The target is an EAL domain-containing protein from Paracoccaceae.

Target sequence (possibly a single domain): MYSTEISPVVFNPANRVFEALVTFRENNDIERIPCSLRFPIDATPSQVIPALLRQAREKRKNNRILLVSRLDSATAPRAA

Starting nanobody (VHH), numbered sequentially along the chain: QVQLVESGGGLVQAGGSLRLSCAASGRIYSNKYMGWFRQAPGKEREFVAVVSLSGGSTDYAHSVKGRFTISRDNAKNTVYLQMNSLKPEDTAVYYCAVGPLAYLEEAYDYWGQGTQVTVSS

The predicted pose of the binder on its target:
């Protein structure tokens, strides 16, 4: 079972960003990704939500890449 | 990892004032927020106030705006909540928290144990 959920989008006037928490569920695995993006102050949810979801997917992809790199470094160092 | 310790709670008559403190130990990066939340008996926890650690900008829940002031000590990882003109409705356990987003409770990573504020009529 796979699902992606996004929290209500909230505007942060201090940093002029839209905030949301994106939750990825894969069977019993849950990954929650905090997202924020700068948009013009008149941006609509239909403009902002897809961008926040893209950011969440990129952050999740980067987290998984970093995990693989740490495992490679711990088991098979490449000094030369 | 961050440890948060709230203090300053207590019993006060309506119209009175209290100042809450939240001392953070450990490393907090400047791209984080420190906020106050509260939970009254039988109610869900709700946002009260927040300060940005990068720029010092603040915001408040509508129900406390004009009465409560959040501030920080620039030299320390300490945040204060000055609560004036207290009402019985402000009775709650007050929690300090740190996280990467300002308003979404679910995004806050570190929480204090809470301090009780009781406002008698």
């Amino acid at each position: 079972m796979y699902s992606t959920e996004i929290s209500p989008v909230v505007f942060n006037p201090a940093n002029r960003v839209f905030e949301a928490l994106v939750t990825f569920r894969e069977n019993n695995d849950i990954e929650r990704i905090p997202c924020s993006l700068r948009f013009p102050i008149d941006a609509t949810p239909s403009q902002v939500i897809p961008a926040l979801l893209r950011q969440a997917r990129e952050k999740r992809k980067n987290n998984r890449i970093l995990l693989v790199s740490r495992l490679d470094s711990a088991t098979a160092p490449r000094a030369a | 990892q961050v440890q948060l310790v709230e203090s300053g709670g207590g019993l006060v008559q309506a119209g009175g004032s209290l100042r809450l403190s939240c001392a953070a130990s450990g490393r907090i990066y400047s791209n984080k927020y420190m906020g106050w939340f509260r939970q009254a008996p039988g109610k869900e926890r709700e946002f009260v106030a927040v300060v940005s650690l990068s720029g010092g900008s603040t915001d408040y829940a509508h129900s406390v705006k004009g009465r409560f002031t959040i501030s920080r000590d620039n030299a320390k990882n300490t945040v204060y909540l000055q609560m004036n003109s207290l009402k019985p409705e402000d009775t709650a356990v007050y929690y300090c928290a740190v996280g990467p987003l300002a308003y979404l409770e679910e995004a806050y990573d570190y929480w204090g144990q809470g301090t009780q504020v009781t406002v008698s009529s």

All structures and binding effects described here are predicted by computation, not measured.

## Mutant 1: L104I

L104I, in the binder's CDR3, is far superior to the starting design by the score and becomes the template. Leu104 rests against the target's strand residues Glu19 and Ala20, and Ile104 has the same two partners, so the contacts alone do not explain the gain. Isoleucine keeps the size and hydrophobicity of leucine but branches closer to the backbone, which may fit this surface better or steady the loop.

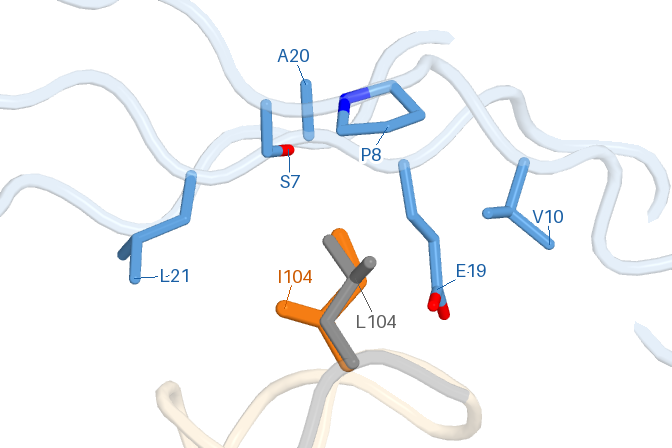
L104I near target Val10, Glu19 and Ala20, with the old side chain gray, the new one orange and target residues blue. In every panel, a dashed line is a polar contact in that particular model; a bond that most other predictions lack is treated as absent in the text.

## Mutant 2: A102P

With A102P in CDR3, the mutant is far inferior by the score. The backbone of Ala102 hydrogen-bonds to target Glu19, whereas the proline mutant has no reliably predicted binding mode. Proline lacks an amide hydrogen and restricts the backbone, and either property could disrupt that bond.

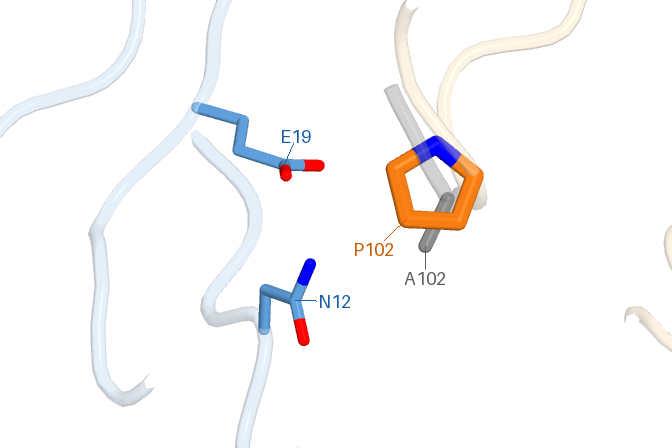
A102P with target Asn12 and Glu19.

## Mutant 3: Y33K

The CDR1 change Y33K falls far below the template by the score. Tyr33 hydrogen-bonds to the target's Asn12 and Asn15, and with lysine there the binder cannot be placed with confidence. Lysine can donate hydrogen bonds, but its flexible, charged side chain is probably a poor substitute for a hydroxyl held in position by a rigid ring.

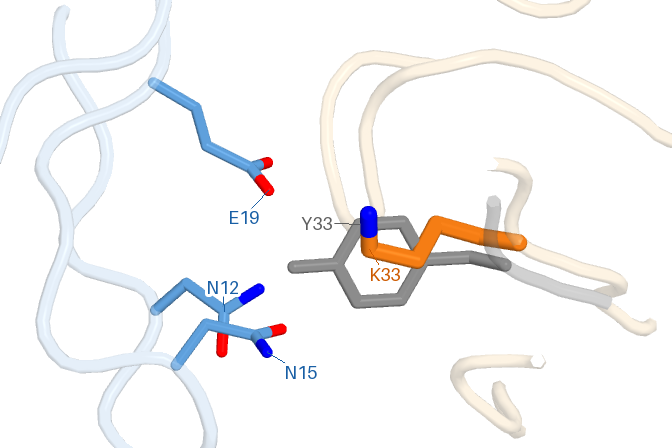
Y33K beside target Asn12, Asn15 and Glu19.

## Mutant 4: L101K

L101K, in CDR3, gives a far inferior score. Leu101 lies against target Glu19 and Pro34, while the lysine mutant yields no dependable complex. A positive charge near a glutamate might look attractive, but the result suggests that this position needs leucine's compact nonpolar shape more than a possible salt bridge.

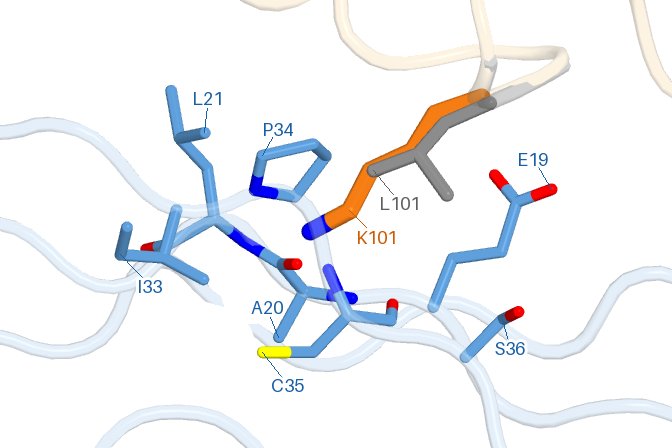
L101K laid onto the template's pose, near target Glu19, Ala20 and Pro34.

## Mutant 5: L101E, Y103R and E106Y

Together, the CDR3 changes L101E, Y103R and E106Y are far inferior by the score. In the template, Leu101 meets target Glu19 and Pro34, Tyr103 covers Val10, Asn12 and Pro13 while its backbone bonds to Glu19, and Glu106 only grazes Leu21. The mutant's position on the target is uncertain. Charging two packing residues, one with a like charge beside Glu19, is a plausible cause, but no single change can be blamed.

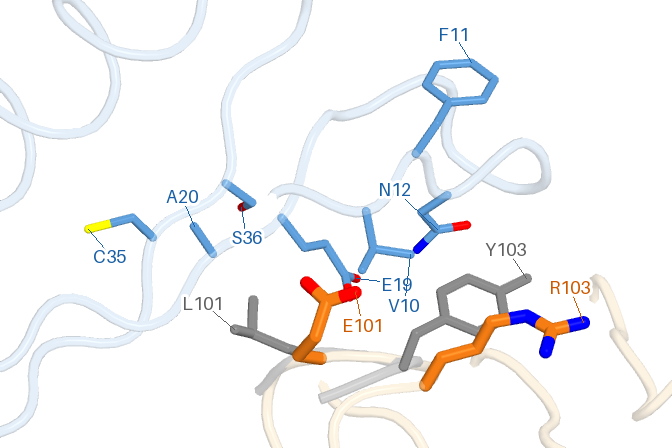
L101E and Y103R laid onto the template's pose, with target Val10, Asn12 and Glu19.

## Mutant 6: L101F

By the score, L101F is also far inferior. Leucine's contacts with target Glu19 and Pro34 give way to an unreliable predicted complex. Since phenylalanine is nonpolar too, hydrophobicity alone seems insufficient here, and a broad, flat ring may not fit where a branched aliphatic group does.

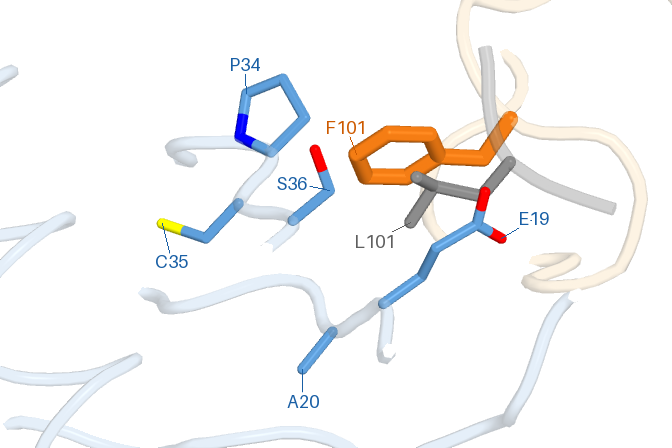
L101F near target Glu19, Ala20 and Pro34.

## Mutant 7: S57L, L101D and I104L

Combining S57L in CDR2 with L101D and I104L in CDR3 makes a far inferior mutant by the score. The template's Ser57 touches target Ala14, Leu101 touches Glu19 and Pro34, and Ile104 touches Glu19 and Ala20; the mutant has no trustworthy placement. I104L undoes the earlier gain, and aspartate brings a short, acidic side chain near Glu19. Both may hurt, while the effect of S57L cannot be separated out.

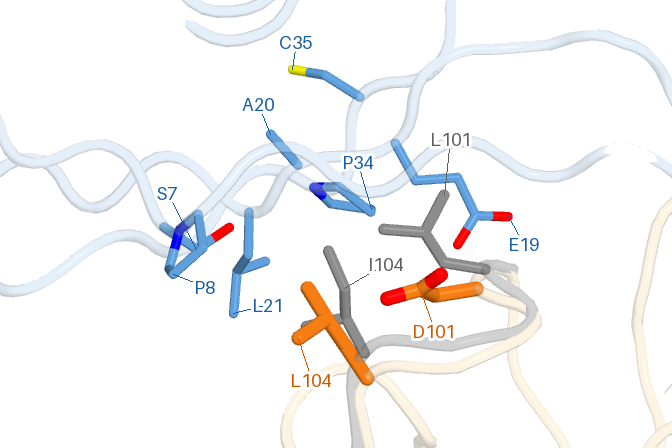
I104L and L101D laid onto the template's pose, with target Glu19, Ala20 and Pro34.

## Mutant 8: Y103L

Y103L, in CDR3, is superior by the score and joins L104I in the template. Leu103 keeps tyrosine's packing against target Val10 and Asn12 and the backbone bond to Glu19, but no longer reaches Pro13. In CDR2, the binder's Asp59 now touches Pro13, and Ser57 gains a hydrogen bond to the backbone of target Ala14. The smaller side chain may let CDR2 settle closer to this target loop.

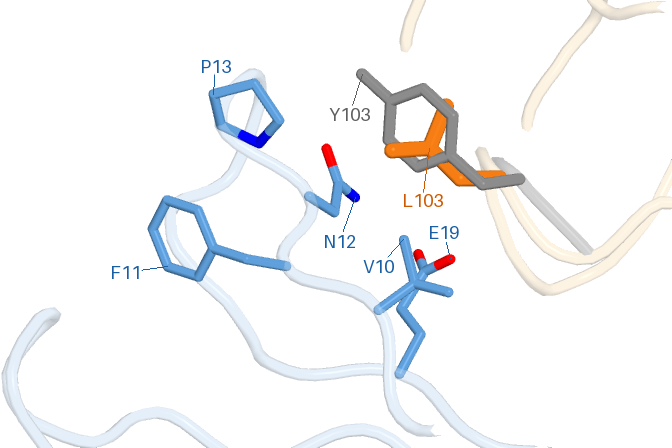
Y103L with target Val10, Asn12, Pro13 and Glu19.

## Mutant 9: I104K

The score for I104K is far inferior to the template's. Ile104 at this stage contacts target Val10 as well as Glu19 and Ala20, and the lysine mutant finds no convincing binding mode. A charged group is probably costly against the nonpolar valine and alanine, and the nearby glutamate does not appear to compensate.

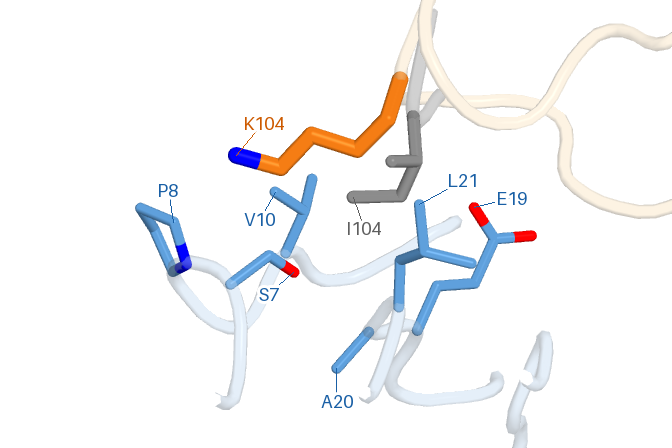
I104K laid onto the template's pose, near target Val10, Glu19 and Ala20.

## Mutant 10: T58S

T58S, in CDR2, is level with the template by the score and is not carried forward. Threonine and serine both only brush target Ala14. Removing a methyl group at the rim of the interface seems to matter little.

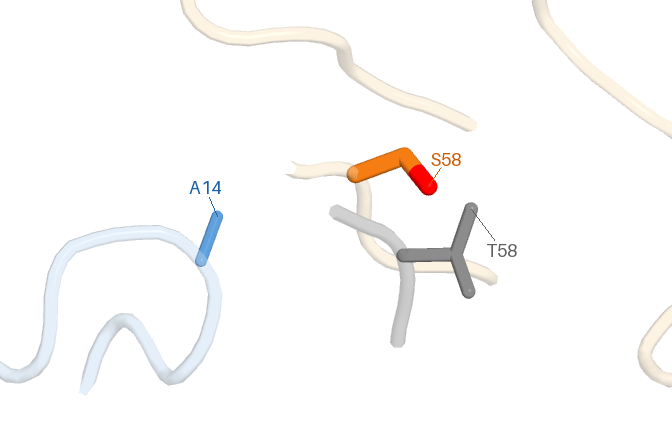
T58S beside target Ala14.

## Mutant 11: Y33N

Y33N leaves the design far inferior by the score. Tyr33 bonds to target Asn12 and Asn15 and also leans on Asn15, whereas Asn33 loses both bonds and retains only a faint contact with Asn15. Asparagine is polar but probably too short. Taken with the lysine result, this suggests that tyrosine's reach and rigidity both count.

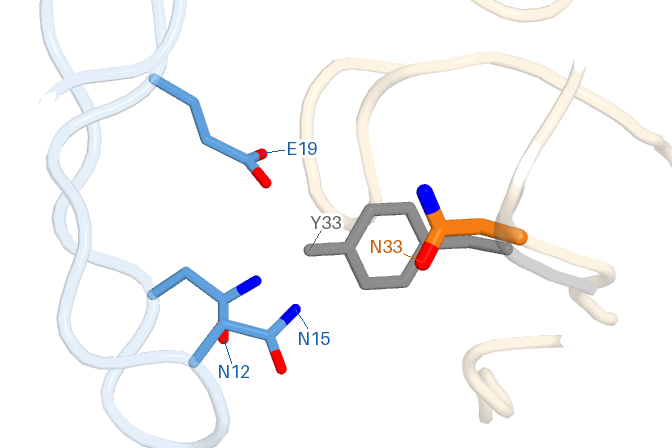
Y33N with target Asn12, Asn15 and Glu19.

## Mutant 12: L101Y

For L101Y, the result is far inferior by the score. Leucine's packing on target Glu19 and Pro34 again gives way to an uncertain placement. Tyrosine fares like phenylalanine, so adding a hydroxyl does not rescue an aromatic ring. With lysine also disfavored, the position appears selective for a moderately sized aliphatic side chain.

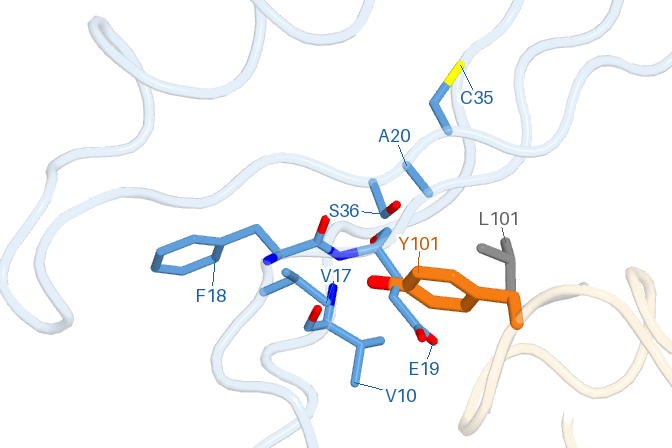
L101Y laid onto the template's pose, near target Glu19, Ala20 and Cys35.

## Mutant 13: L103H

L103H is about equal to the template by the score, and leucine stays. His103 preserves the contacts with target Val10 and Asn12 and the backbone bond to Glu19, while the binder's Ala102 picks up a contact with Asn12. The position evidently tolerates some polarity. Both histidine and leucine are smaller than tyrosine, consistent with size mattering more here.

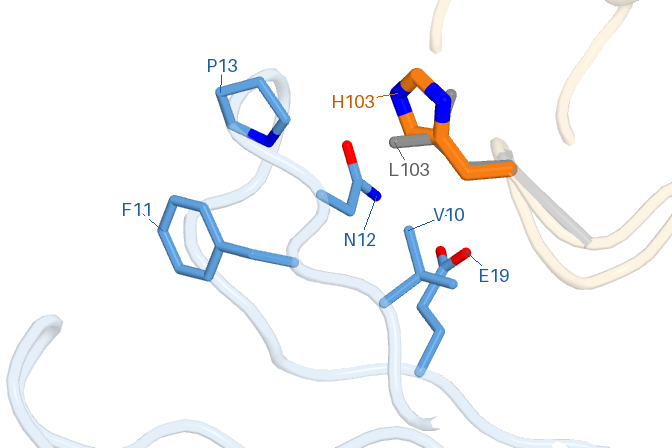
L103H with target Val10, Asn12 and Glu19.

## Mutant 14: S57K

S57K in CDR2 makes no appreciable difference to the score and is not adopted. Lys57 still touches target Ala14 but lacks serine's hydrogen bond to that residue's backbone. The bond therefore looks dispensable, which cautions against crediting it for the gain from Y103L.

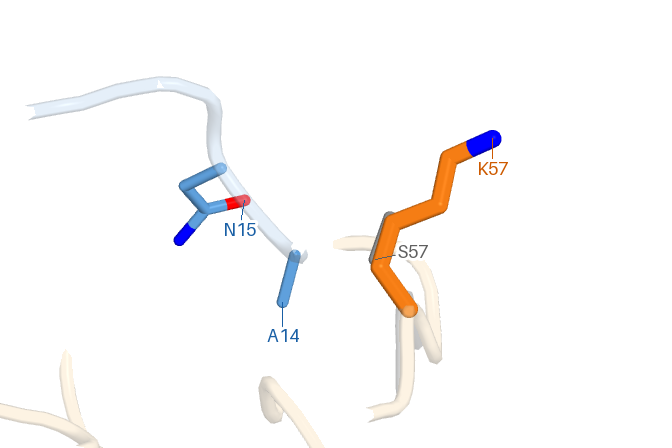
S57K near target Ala14 and Asn15.

## Mutant 15: I104P

The CDR3 change I104P proves far inferior by the score. Isoleucine sits against target Val10, Glu19 and Ala20, but the proline mutant cannot be positioned reliably. Although nonpolar, proline offers less reach and may distort the backbone next to residues 102 and 103, which both bond to Glu19.

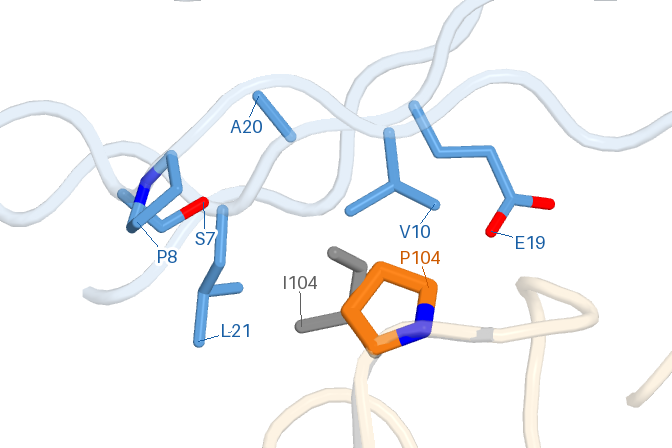
I104P laid onto the template's pose, with target Val10, Glu19 and Ala20.

## Mutant 16: K32Y, G55S and D59F

K32Y in CDR1, with G55S and D59F in CDR2, is superior by the score, and all three changes enter the template. Neither lysine nor tyrosine at 32 makes a lasting target contact. Gly55 makes none either, but Ser55 hydrogen-bonds to target Asn15. Phe59 touches Pro13 as aspartate does, and an aromatic face generally suits a proline ring better than a carboxylate. Either CDR2 change could account for the gain, and an indirect effect of K32Y is possible, since none is tested alone.

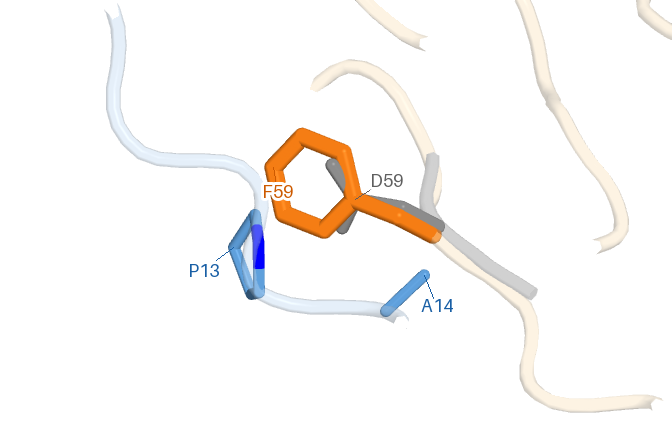
D59F beside target Pro13 and Ala14.

## What the target wants from a binder

The best design is mutant 16, carrying K32Y, G55S, D59F, Y103L and L104I. It is far superior to the start by the score, and its interface is predicted with moderate confidence.

Final sequence: QVQLVESGGGLVQAGGSLRLSCAASGRIYSNYYMGWFRQAPGKEREFVAVVSLSSGSTFYAHSVKGRFTISRDNAKNTVYLQMNSLKPEDTAVYYCAVGPLALIEEAYDYWGQGTQVTVSS

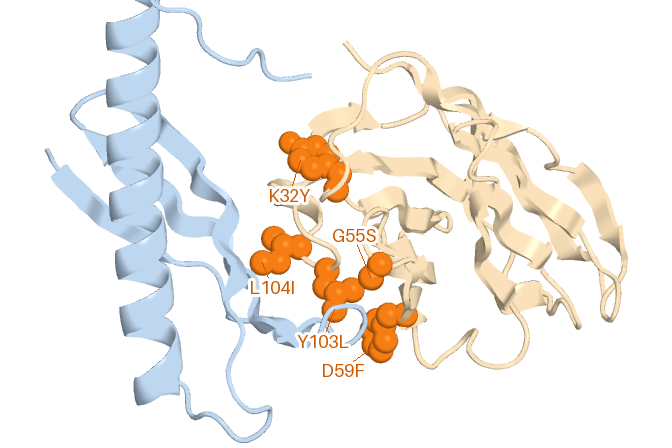
The final complex, with the target pale blue, the binder pale orange and side chains that differ from the start as orange spheres.

Against the target's strands, the predictions favor a CDR3 with mid-sized aliphatic side chains and an available backbone. Binder Pro100 and Leu101 cover target Pro34, Leu101 and Ile104 meet Glu19, and Ile104 also rests on Ala20. The backbones of Ala102 and Leu103 bond to Glu19. Over Val10 and Asn12, position 103 does better with leucine than tyrosine and accepts histidine about equally.

Around the target's Asn12 to Asn15 stretch, the predictions favor well-placed hydroxyls, above all the binder's Tyr33, which bonds to both asparagines. Ser52 and Ser55 add bonds to Asn15, and Phe59 covers Pro13, though their individual contributions are untested. Binder positions 57 and 58, beside Ala14, tolerate the changes made there singly.

The predictions disfavor lysine or asparagine at binder position 33, aromatic rings at 101, and proline at 102 or 104. They also disfavor lysine at 101 or 104, so Glu19 appears better approached through packing and backbone hydrogen bonds than with an opposite charge at these positions.